# A nanobody against a Paenibacillus transcriptional regulator

Target sequence: MRLSQKSLEIACSILNYQNKRGMPPTVDEIRNFVGLRNRSTVYAHLKKLKEEGVVDWVSGESRTLNVLRSDFVVSEYARLLHEKRSDYIYK

Starting nanobody (both chains are numbered sequentially): DVQLVESGGGVVQPGGSLRLSCVASGYTSSISLIGWYRQAPGKEREKVAHILLSFLLEYADSAKGRFTISRDESKNTVYLQMNSLRPEDTAAYYCRAVIFFDDDDYWGQGTLVTVSS

Modelled complex:
């Protein structure tokens, strides 16, 4: 299973938001977090995540996003962050 | 501008304790990872402890049982409580942060910890 960095970050941000707030974010909140102009780009990422069995939601209802494979999401994100560290931007 | 400012380093005797602080500022999205790394002279930088996704605490084997990472979100501060310090803990200690949807990897300036008699 391969997810783009942006899709993986969106999944992790949903999980993080839910852990901090006790509810999932809305799509508009995700759009704002990512800095995107329109919701269709966010939905493209969410659709990919749903195709991979990582998230689901109830169409037409806000705050129904659910991260289905949290262990996978956390593991893949940790791997990404390890690789990013090894790129040596410095200090 | 994202900034991480470490403090709390110093010189202590073996068996002593120190508490490191890292104050984070200037970020616009949530922090996805924050924690502590260290680098001794002639060695590669290594993980000491971090908090991932606001809830998962992970420690290097060398830190388990002696060091505790914690975070005070109201003060935008992460701490490393270091107990039972040993000479091999001597290093520069760096705060690292990763922020959602930010491609940069942020590091503080480092704070020096020296454990010697």

All structures and binding outcomes here are computed predictions, and none has been measured.

## CDR1 and CDR2 against the target surface

The first step combines L33F in CDR1 with L56T in CDR2. Binder Leu33 rests on target Leu81, while Leu56 only grazes target Val74. Predicted binding is stronger, and this variant becomes the current lead.

Both new side chains keep the same partners. Elsewhere, binder Ser29 reaches target Val34 and Ser30 hydrogen-bonds to the backbone of target Phe33, while binder Leu53, Phe100 and Phe101 lose some packing. The larger ring may seat CDR1 better, but the gain cannot be assigned to either substitution.

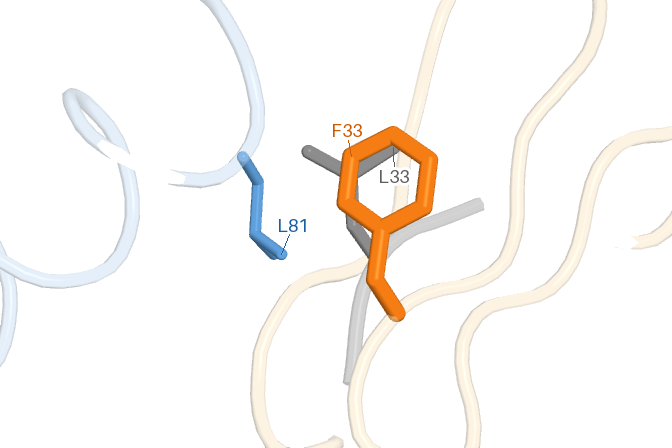
L33F beside target Leu81, with the old side chain in gray, the new one in orange and target residues in blue. In every panel, a dashed line is a polar contact in that particular model; a bond that most other predictions lack is treated as absent in the text.

L52I alters a CDR2 leucine lying against target Tyr77 and Ala78. Predicted affinity falls. Isoleucine keeps Ala78 but loses Tyr77, and binder Ser30 loses a hydrogen bond, although the binder gains contacts with target His82 and Val74. Branching closer to the backbone probably fits the tyrosine less well.

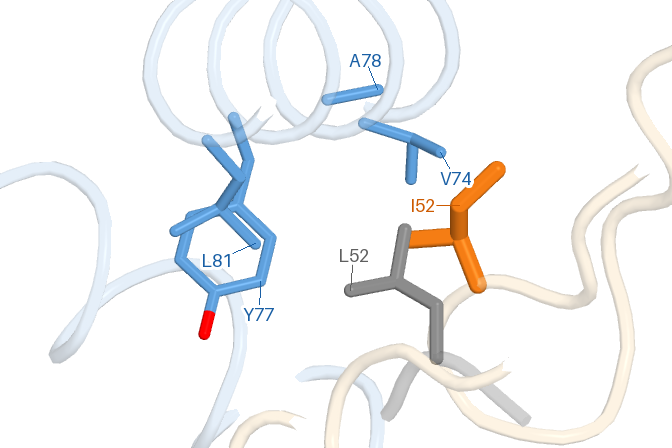
L52I with target Val74, Tyr77, Ala78 and Leu81.

S29R and S30N replace the serines that touch target Val34 and Phe33, respectively. The pair is predicted to weaken binding. Asn30 retains packing and a hydrogen bond with target Phe33, but the backbone-to-backbone bond disappears, and Arg29 only brushes target Asn32 and Phe33. Larger side chains may hinder the loop's close approach.

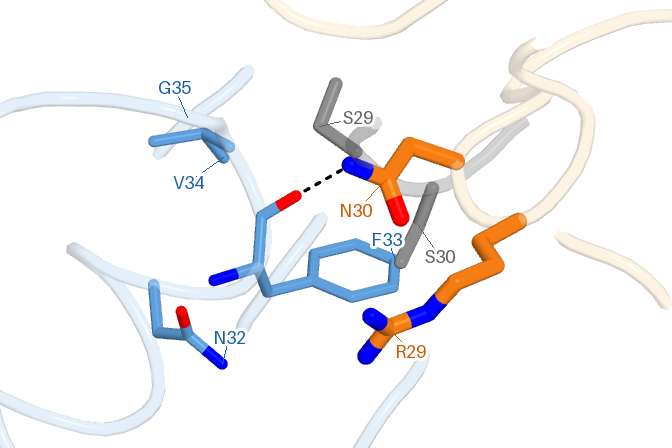
S29R and S30N near target Asn32, Phe33, Val34 and Gly35.

## CDR3 and the neighboring loops

F100Q removes a CDR3 ring surrounded by target Glu9, Cys12, Ser13, Asn16, Phe33 and Val34. It is predicted to be severely damaging, and no reliable binding mode emerges. A flexible, polar glutamine probably cannot replace the broad nonpolar surface that fills this site.

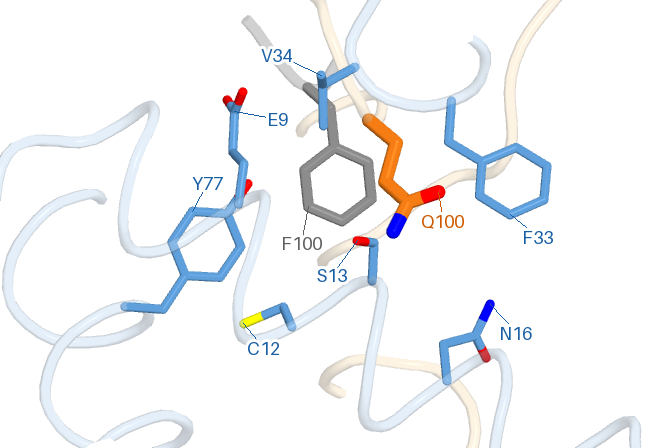
F100Q among target Glu9, Cys12, Ser13, Asn16, Phe33, Val34 and Tyr77.

D102W puts tryptophan in place of an aspartate that has only marginal contact with target Lys84. Predicted binding is far weaker, and the complex is left uncertain. So light a contact does not explain the loss, though the aspartate may help shape CDR3.

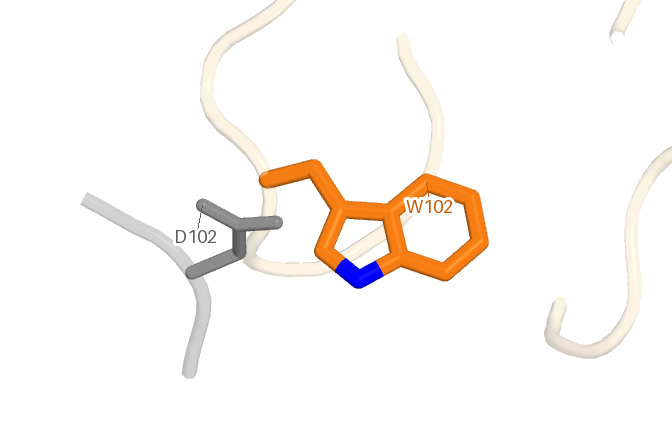
D102W, with no target residue close enough to draw.

The next step pairs S29Y with F55S. Binder Ser29 touches target Val34, and Phe55 covers target Leu15 and Asn19. Predicted affinity falls sharply, with no dependable placement of the nanobody. Crowding by the tyrosine or loss of the phenylalanine's packing could each be responsible.

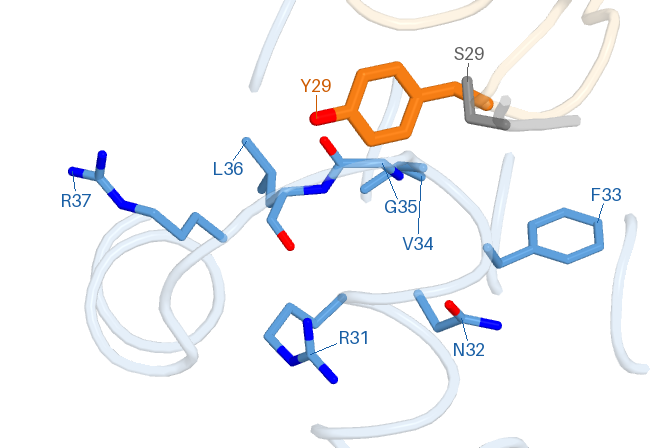
S29Y, overlaid on the earlier pose, beside target residues Arg31 to Arg37.

I99T changes a CDR3 isoleucine that just skims target Glu9. The substitution is predicted to be advantageous and joins L33F and L56T in the current lead.

Thr99 itself only grazes target Tyr77, but the pose shifts. The backbones of binder Thr28 and Ile31 now hydrogen-bond to target Lys20 and Asn16, and Ser29 moves from target Val34 to Phe33. Binder Ser30 gives up its backbone-to-backbone bond, and Phe55 leaves target Leu15. The benefit looks indirect: a smaller, more polar residue may let the loops settle differently.

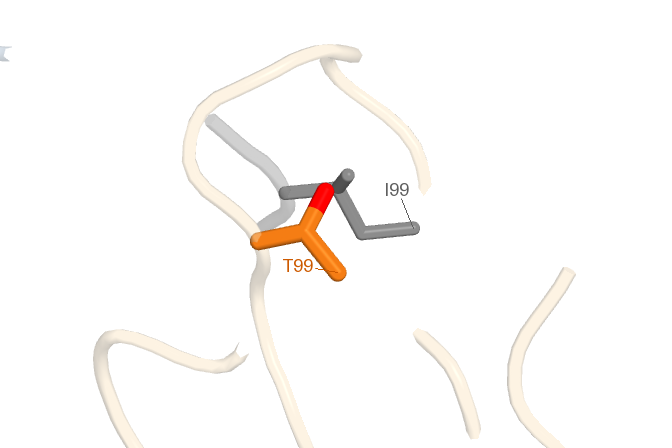
I99T, with no target residue near enough to be shown.

Y27L replaces a CDR1 tyrosine that has no persistent contact with the target. Predicted binding is weaker. Leucine makes no lasting contact either, yet the pose moves. Binder Ser29 and Ser30 regain their earlier contacts and Arg45 meets target Ile89, while the Thr28 hydrogen bond and a salt bridge from binder Glu44 to target Lys91 are lost. The tyrosine may support the conformation of CDR1.

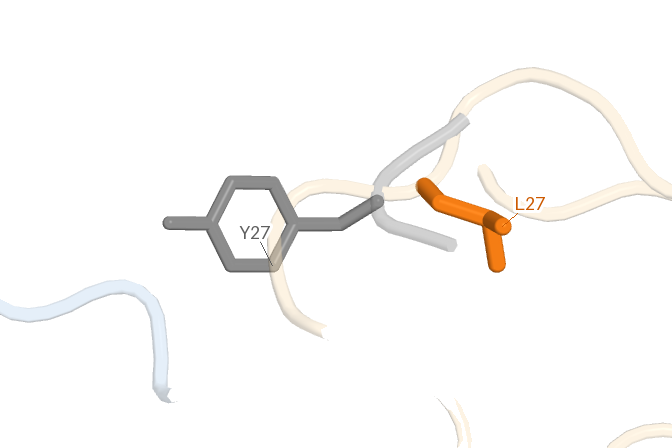
Y27L, with the old binder overlaid on the new pose and no target residue in range.

F100Y adds a hydroxyl to the ring that now touches target Glu9, Cys12, Ser13, Asn16, Val34 and Tyr77. This is predicted to weaken binding greatly. In the shifted pose, Tyr100 keeps only Cys12, and binder Thr28, Leu53 and Val98 also lose contacts. Together with F100Q, this suggests a closely fitted site that accepts polar groups poorly.

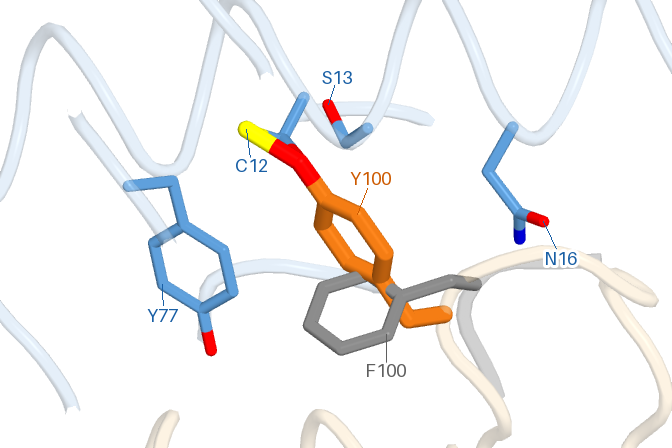
F100Y with target Cys12, Ser13, Asn16 and Tyr77, the old binder overlaid on the new pose.

## Around target Asn16, Phe33 and Tyr77

S30T and F55M come together. Binder Ser30 lies against target Phe33 and hydrogen-bonds to its backbone, while Phe55 rests on target Asn19. The combination is predicted to be highly damaging and yields no well-defined complex. Threonine's extra methyl may crowd the backbone contact, or methionine may be a poor substitute for a flat ring.

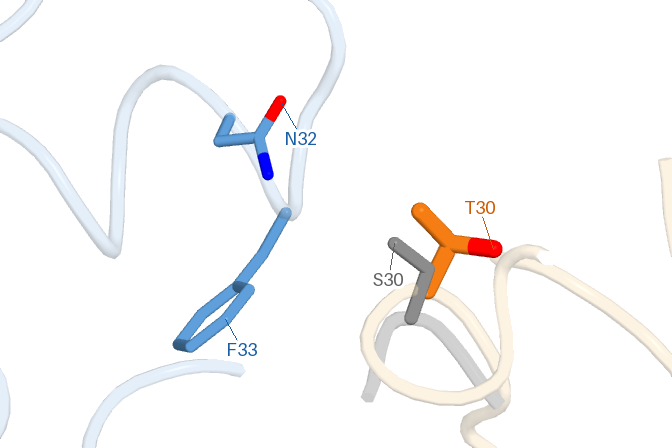
S30T, overlaid on the earlier pose, near target Asn32 and Phe33.

L52V shortens the leucine that leans on target Tyr77. Predicted affinity drops steeply. Valine touches target Val74 instead, and binder Arg96 loses target Ile89. As with isoleucine, a side chain branched at its first carbon appears unable to hold the tyrosine contact.

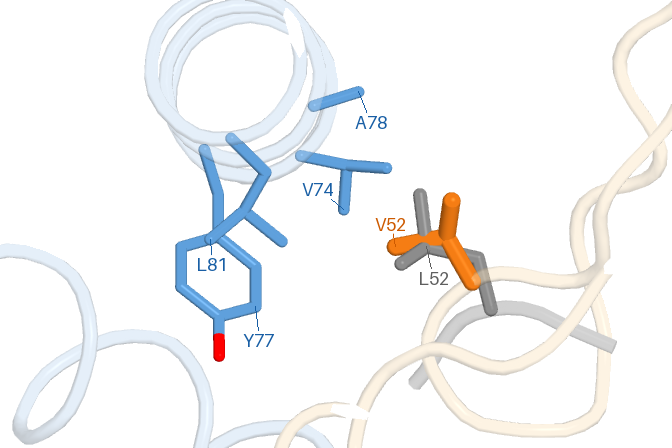
L52V with target Val74, Tyr77, Ala78 and Leu81.

I31Q changes a CDR1 residue whose backbone hydrogen-bonds to target Asn16. Predicted binding is much weaker, and the nanobody's position becomes uncertain. Glutamine could offer the same backbone bond, so the contact alone does not explain this. Isoleucine's hydrophobic side chain may hold the loop in shape.

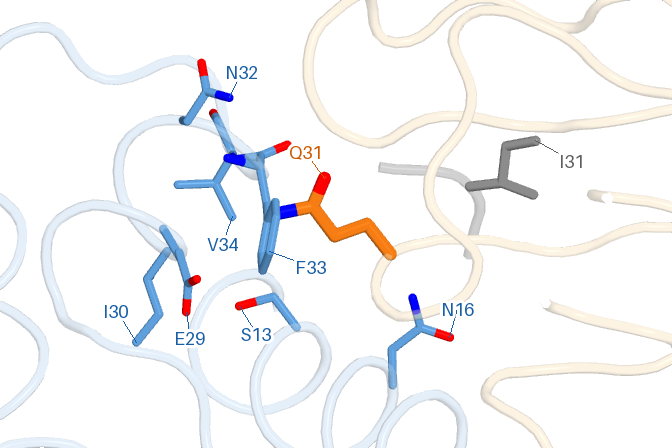
I31Q, overlaid on the earlier pose, near target Ser13, Asn16, Phe33 and Val34.

S32T and F33R alter neighboring binder residues: Ser32 touches and hydrogen-bonds to target Tyr77, and Phe33 sits on target Leu81. Together they are predicted to weaken binding severely, leaving no credible arrangement of the chains. A charged arginine is a poor partner for leucine, but the added bulk at position 32 may also contribute.

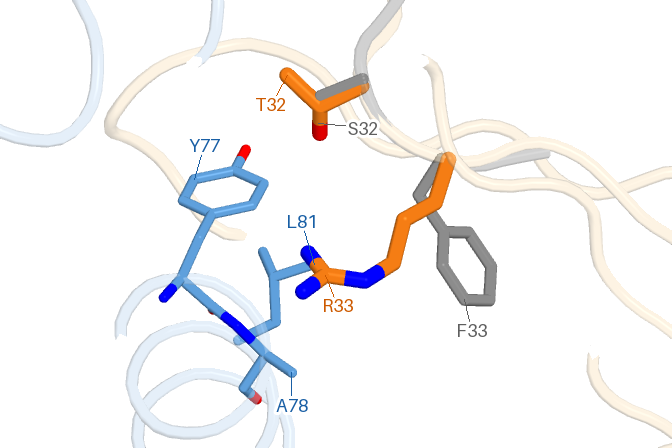
S32T and F33R, overlaid on the earlier pose, with target Tyr77, Ala78 and Leu81.

The following step makes T28H and S54P. The backbone of binder Thr28 bonds to target Lys20. Ser54 also touches Lys20, and bonds to target Asn16 through both backbone and side chain. Predicted affinity falls a long way, and no clear pose results. Proline has neither a backbone NH nor a hydroxyl, which makes it a plausible cause, although the histidine's effect is not separated.

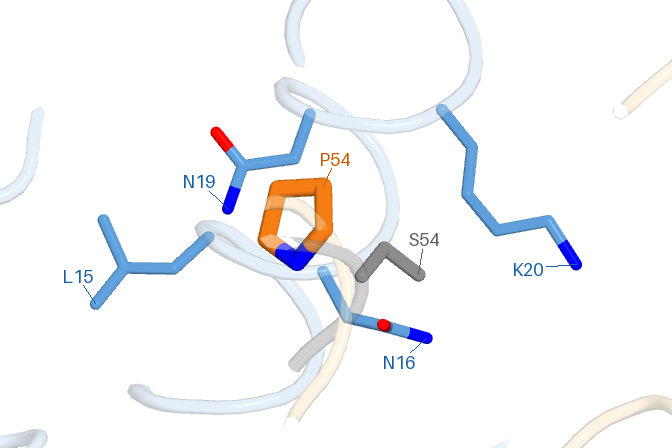
S54P, overlaid on the earlier pose, among target Leu15, Asn16, Asn19 and Lys20.

I31H places an imidazole ring on the residue whose backbone bonds to target Asn16. It is predicted to be very damaging, with the binding mode unresolved. Like glutamine, histidine is more polar and differently shaped than isoleucine, which supports a structural role for the original side chain.

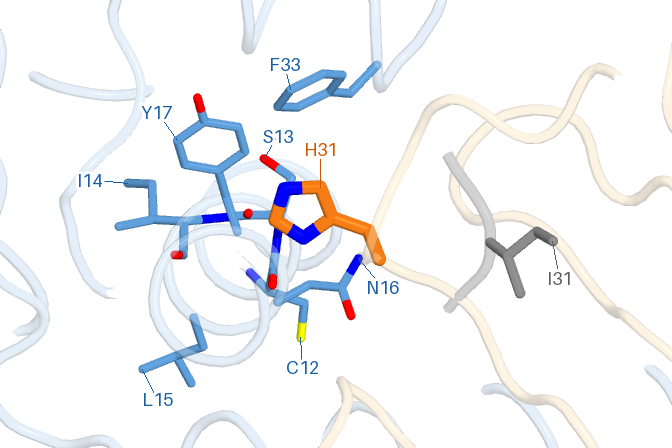
I31H, overlaid on the earlier pose, near target Cys12 to Tyr17 and Phe33.

S30L, made alone, replaces the serine bonded to the backbone of target Phe33. Predicted binding is far weaker, and the model finds no convincing complex. Leucine removes the hydroxyl and adds bulk. A need for a small hydrogen-bonding residue would also fit the paired results with asparagine and threonine.

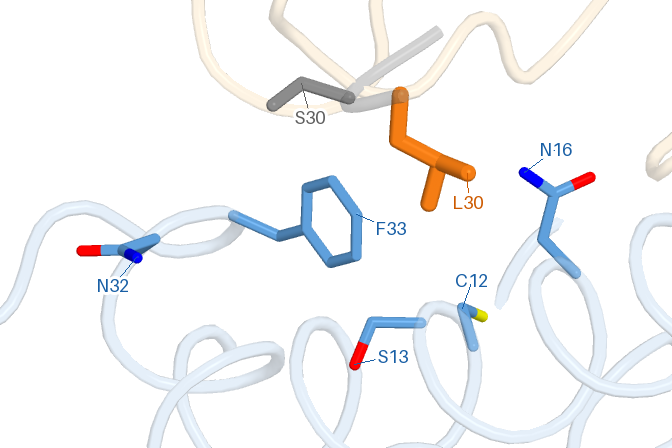
S30L with target Cys12, Ser13, Asn16, Asn32 and Phe33.

I31Q returns alongside L53V. Binder Ile31 makes its backbone bond to target Asn16, while Leu53 nestles against target Cys12, Val74 and Tyr77 and bonds through its backbone to Asn19. Predicted affinity falls drastically, again without a trustworthy pose. I31Q does this by itself, so the step says little about valine at position 53.

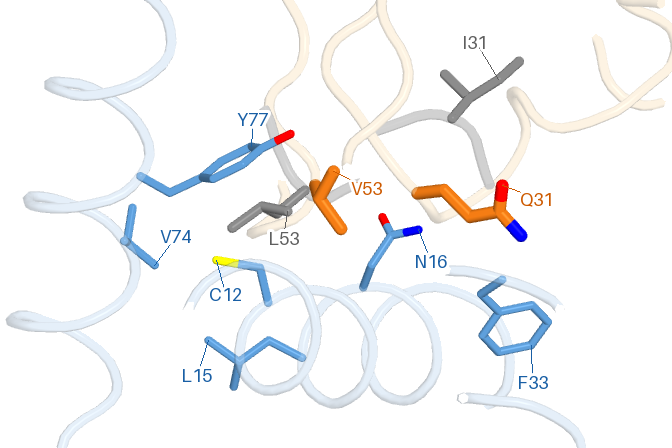
I31Q and L53V, overlaid on the earlier pose, with target Cys12, Asn16, Phe33, Val74 and Tyr77.

L52T and R96D change binder residues that touch target Tyr77 and Ile89, respectively. The pair is predicted to be strongly damaging, and the docking is left undetermined. Threonine shares the early branching of isoleucine and valine and adds polarity, while aspartate shortens position 96 and reverses its charge. Either could account for the loss.

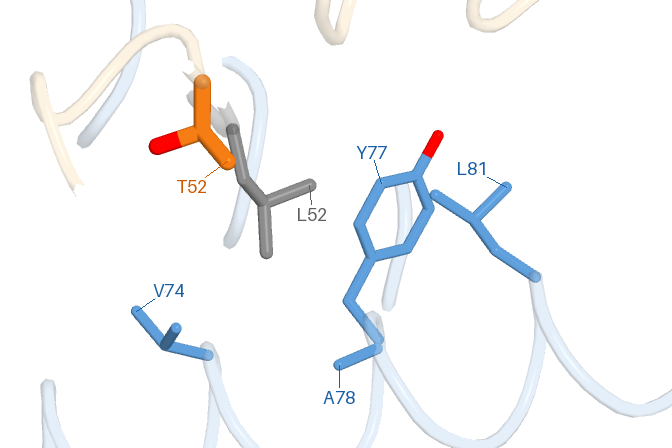
L52T, overlaid on the earlier pose, with target Val74, Tyr77, Ala78 and Leu81.

## What the target wants from a binder

The best design carries L33F, L56T and I99T. Its modelled interface is well defined, and its predicted binding is far stronger than that of the starting nanobody.

Final sequence: DVQLVESGGGVVQPGGSLRLSCVASGYTSSISFIGWYRQAPGKEREKVAHILLSFTLEYADSAKGRFTISRDESKNTVYLQMNSLRPEDTAAYYCRAVTFFDDDDYWGQGTLVTVSS

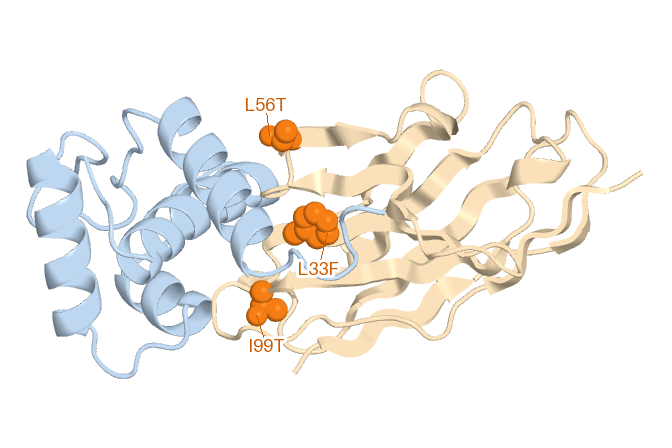
The final complex, with the target in pale blue, the binder in pale orange and side chains that differ from the start as orange spheres.

The predictions favor closely fitted nonpolar side chains against the target's helices. Phenylalanine at binder position 100 fills the site around target Cys12, Ser13 and Val34, and leucine at 52 meets target Tyr77. The best design also sets Leu53 against that tyrosine, Phe33 on target Leu81 and Phe55 on target Asn19, though these positions are varied only in pairs.

For hydrogen bonding, the predictions favor a small serine at binder position 30, beside the backbone of target Phe33. With less direct evidence, they also support Ser32 at target Tyr77 and Ser54 at target Asn16. Salt bridges from binder Glu44, Glu73 and Asp105 to target Lys91, Lys20 and Arg85 complete the modelled interface but are untested.

Side chains with little direct contact matter too: the predictions prefer binder Tyr27, Ile31, Thr99 and Asp102 to the alternatives tried. They argue against polar groups at binder positions 31 and 100, early branching at 52, added bulk at 30 and tryptophan at 102.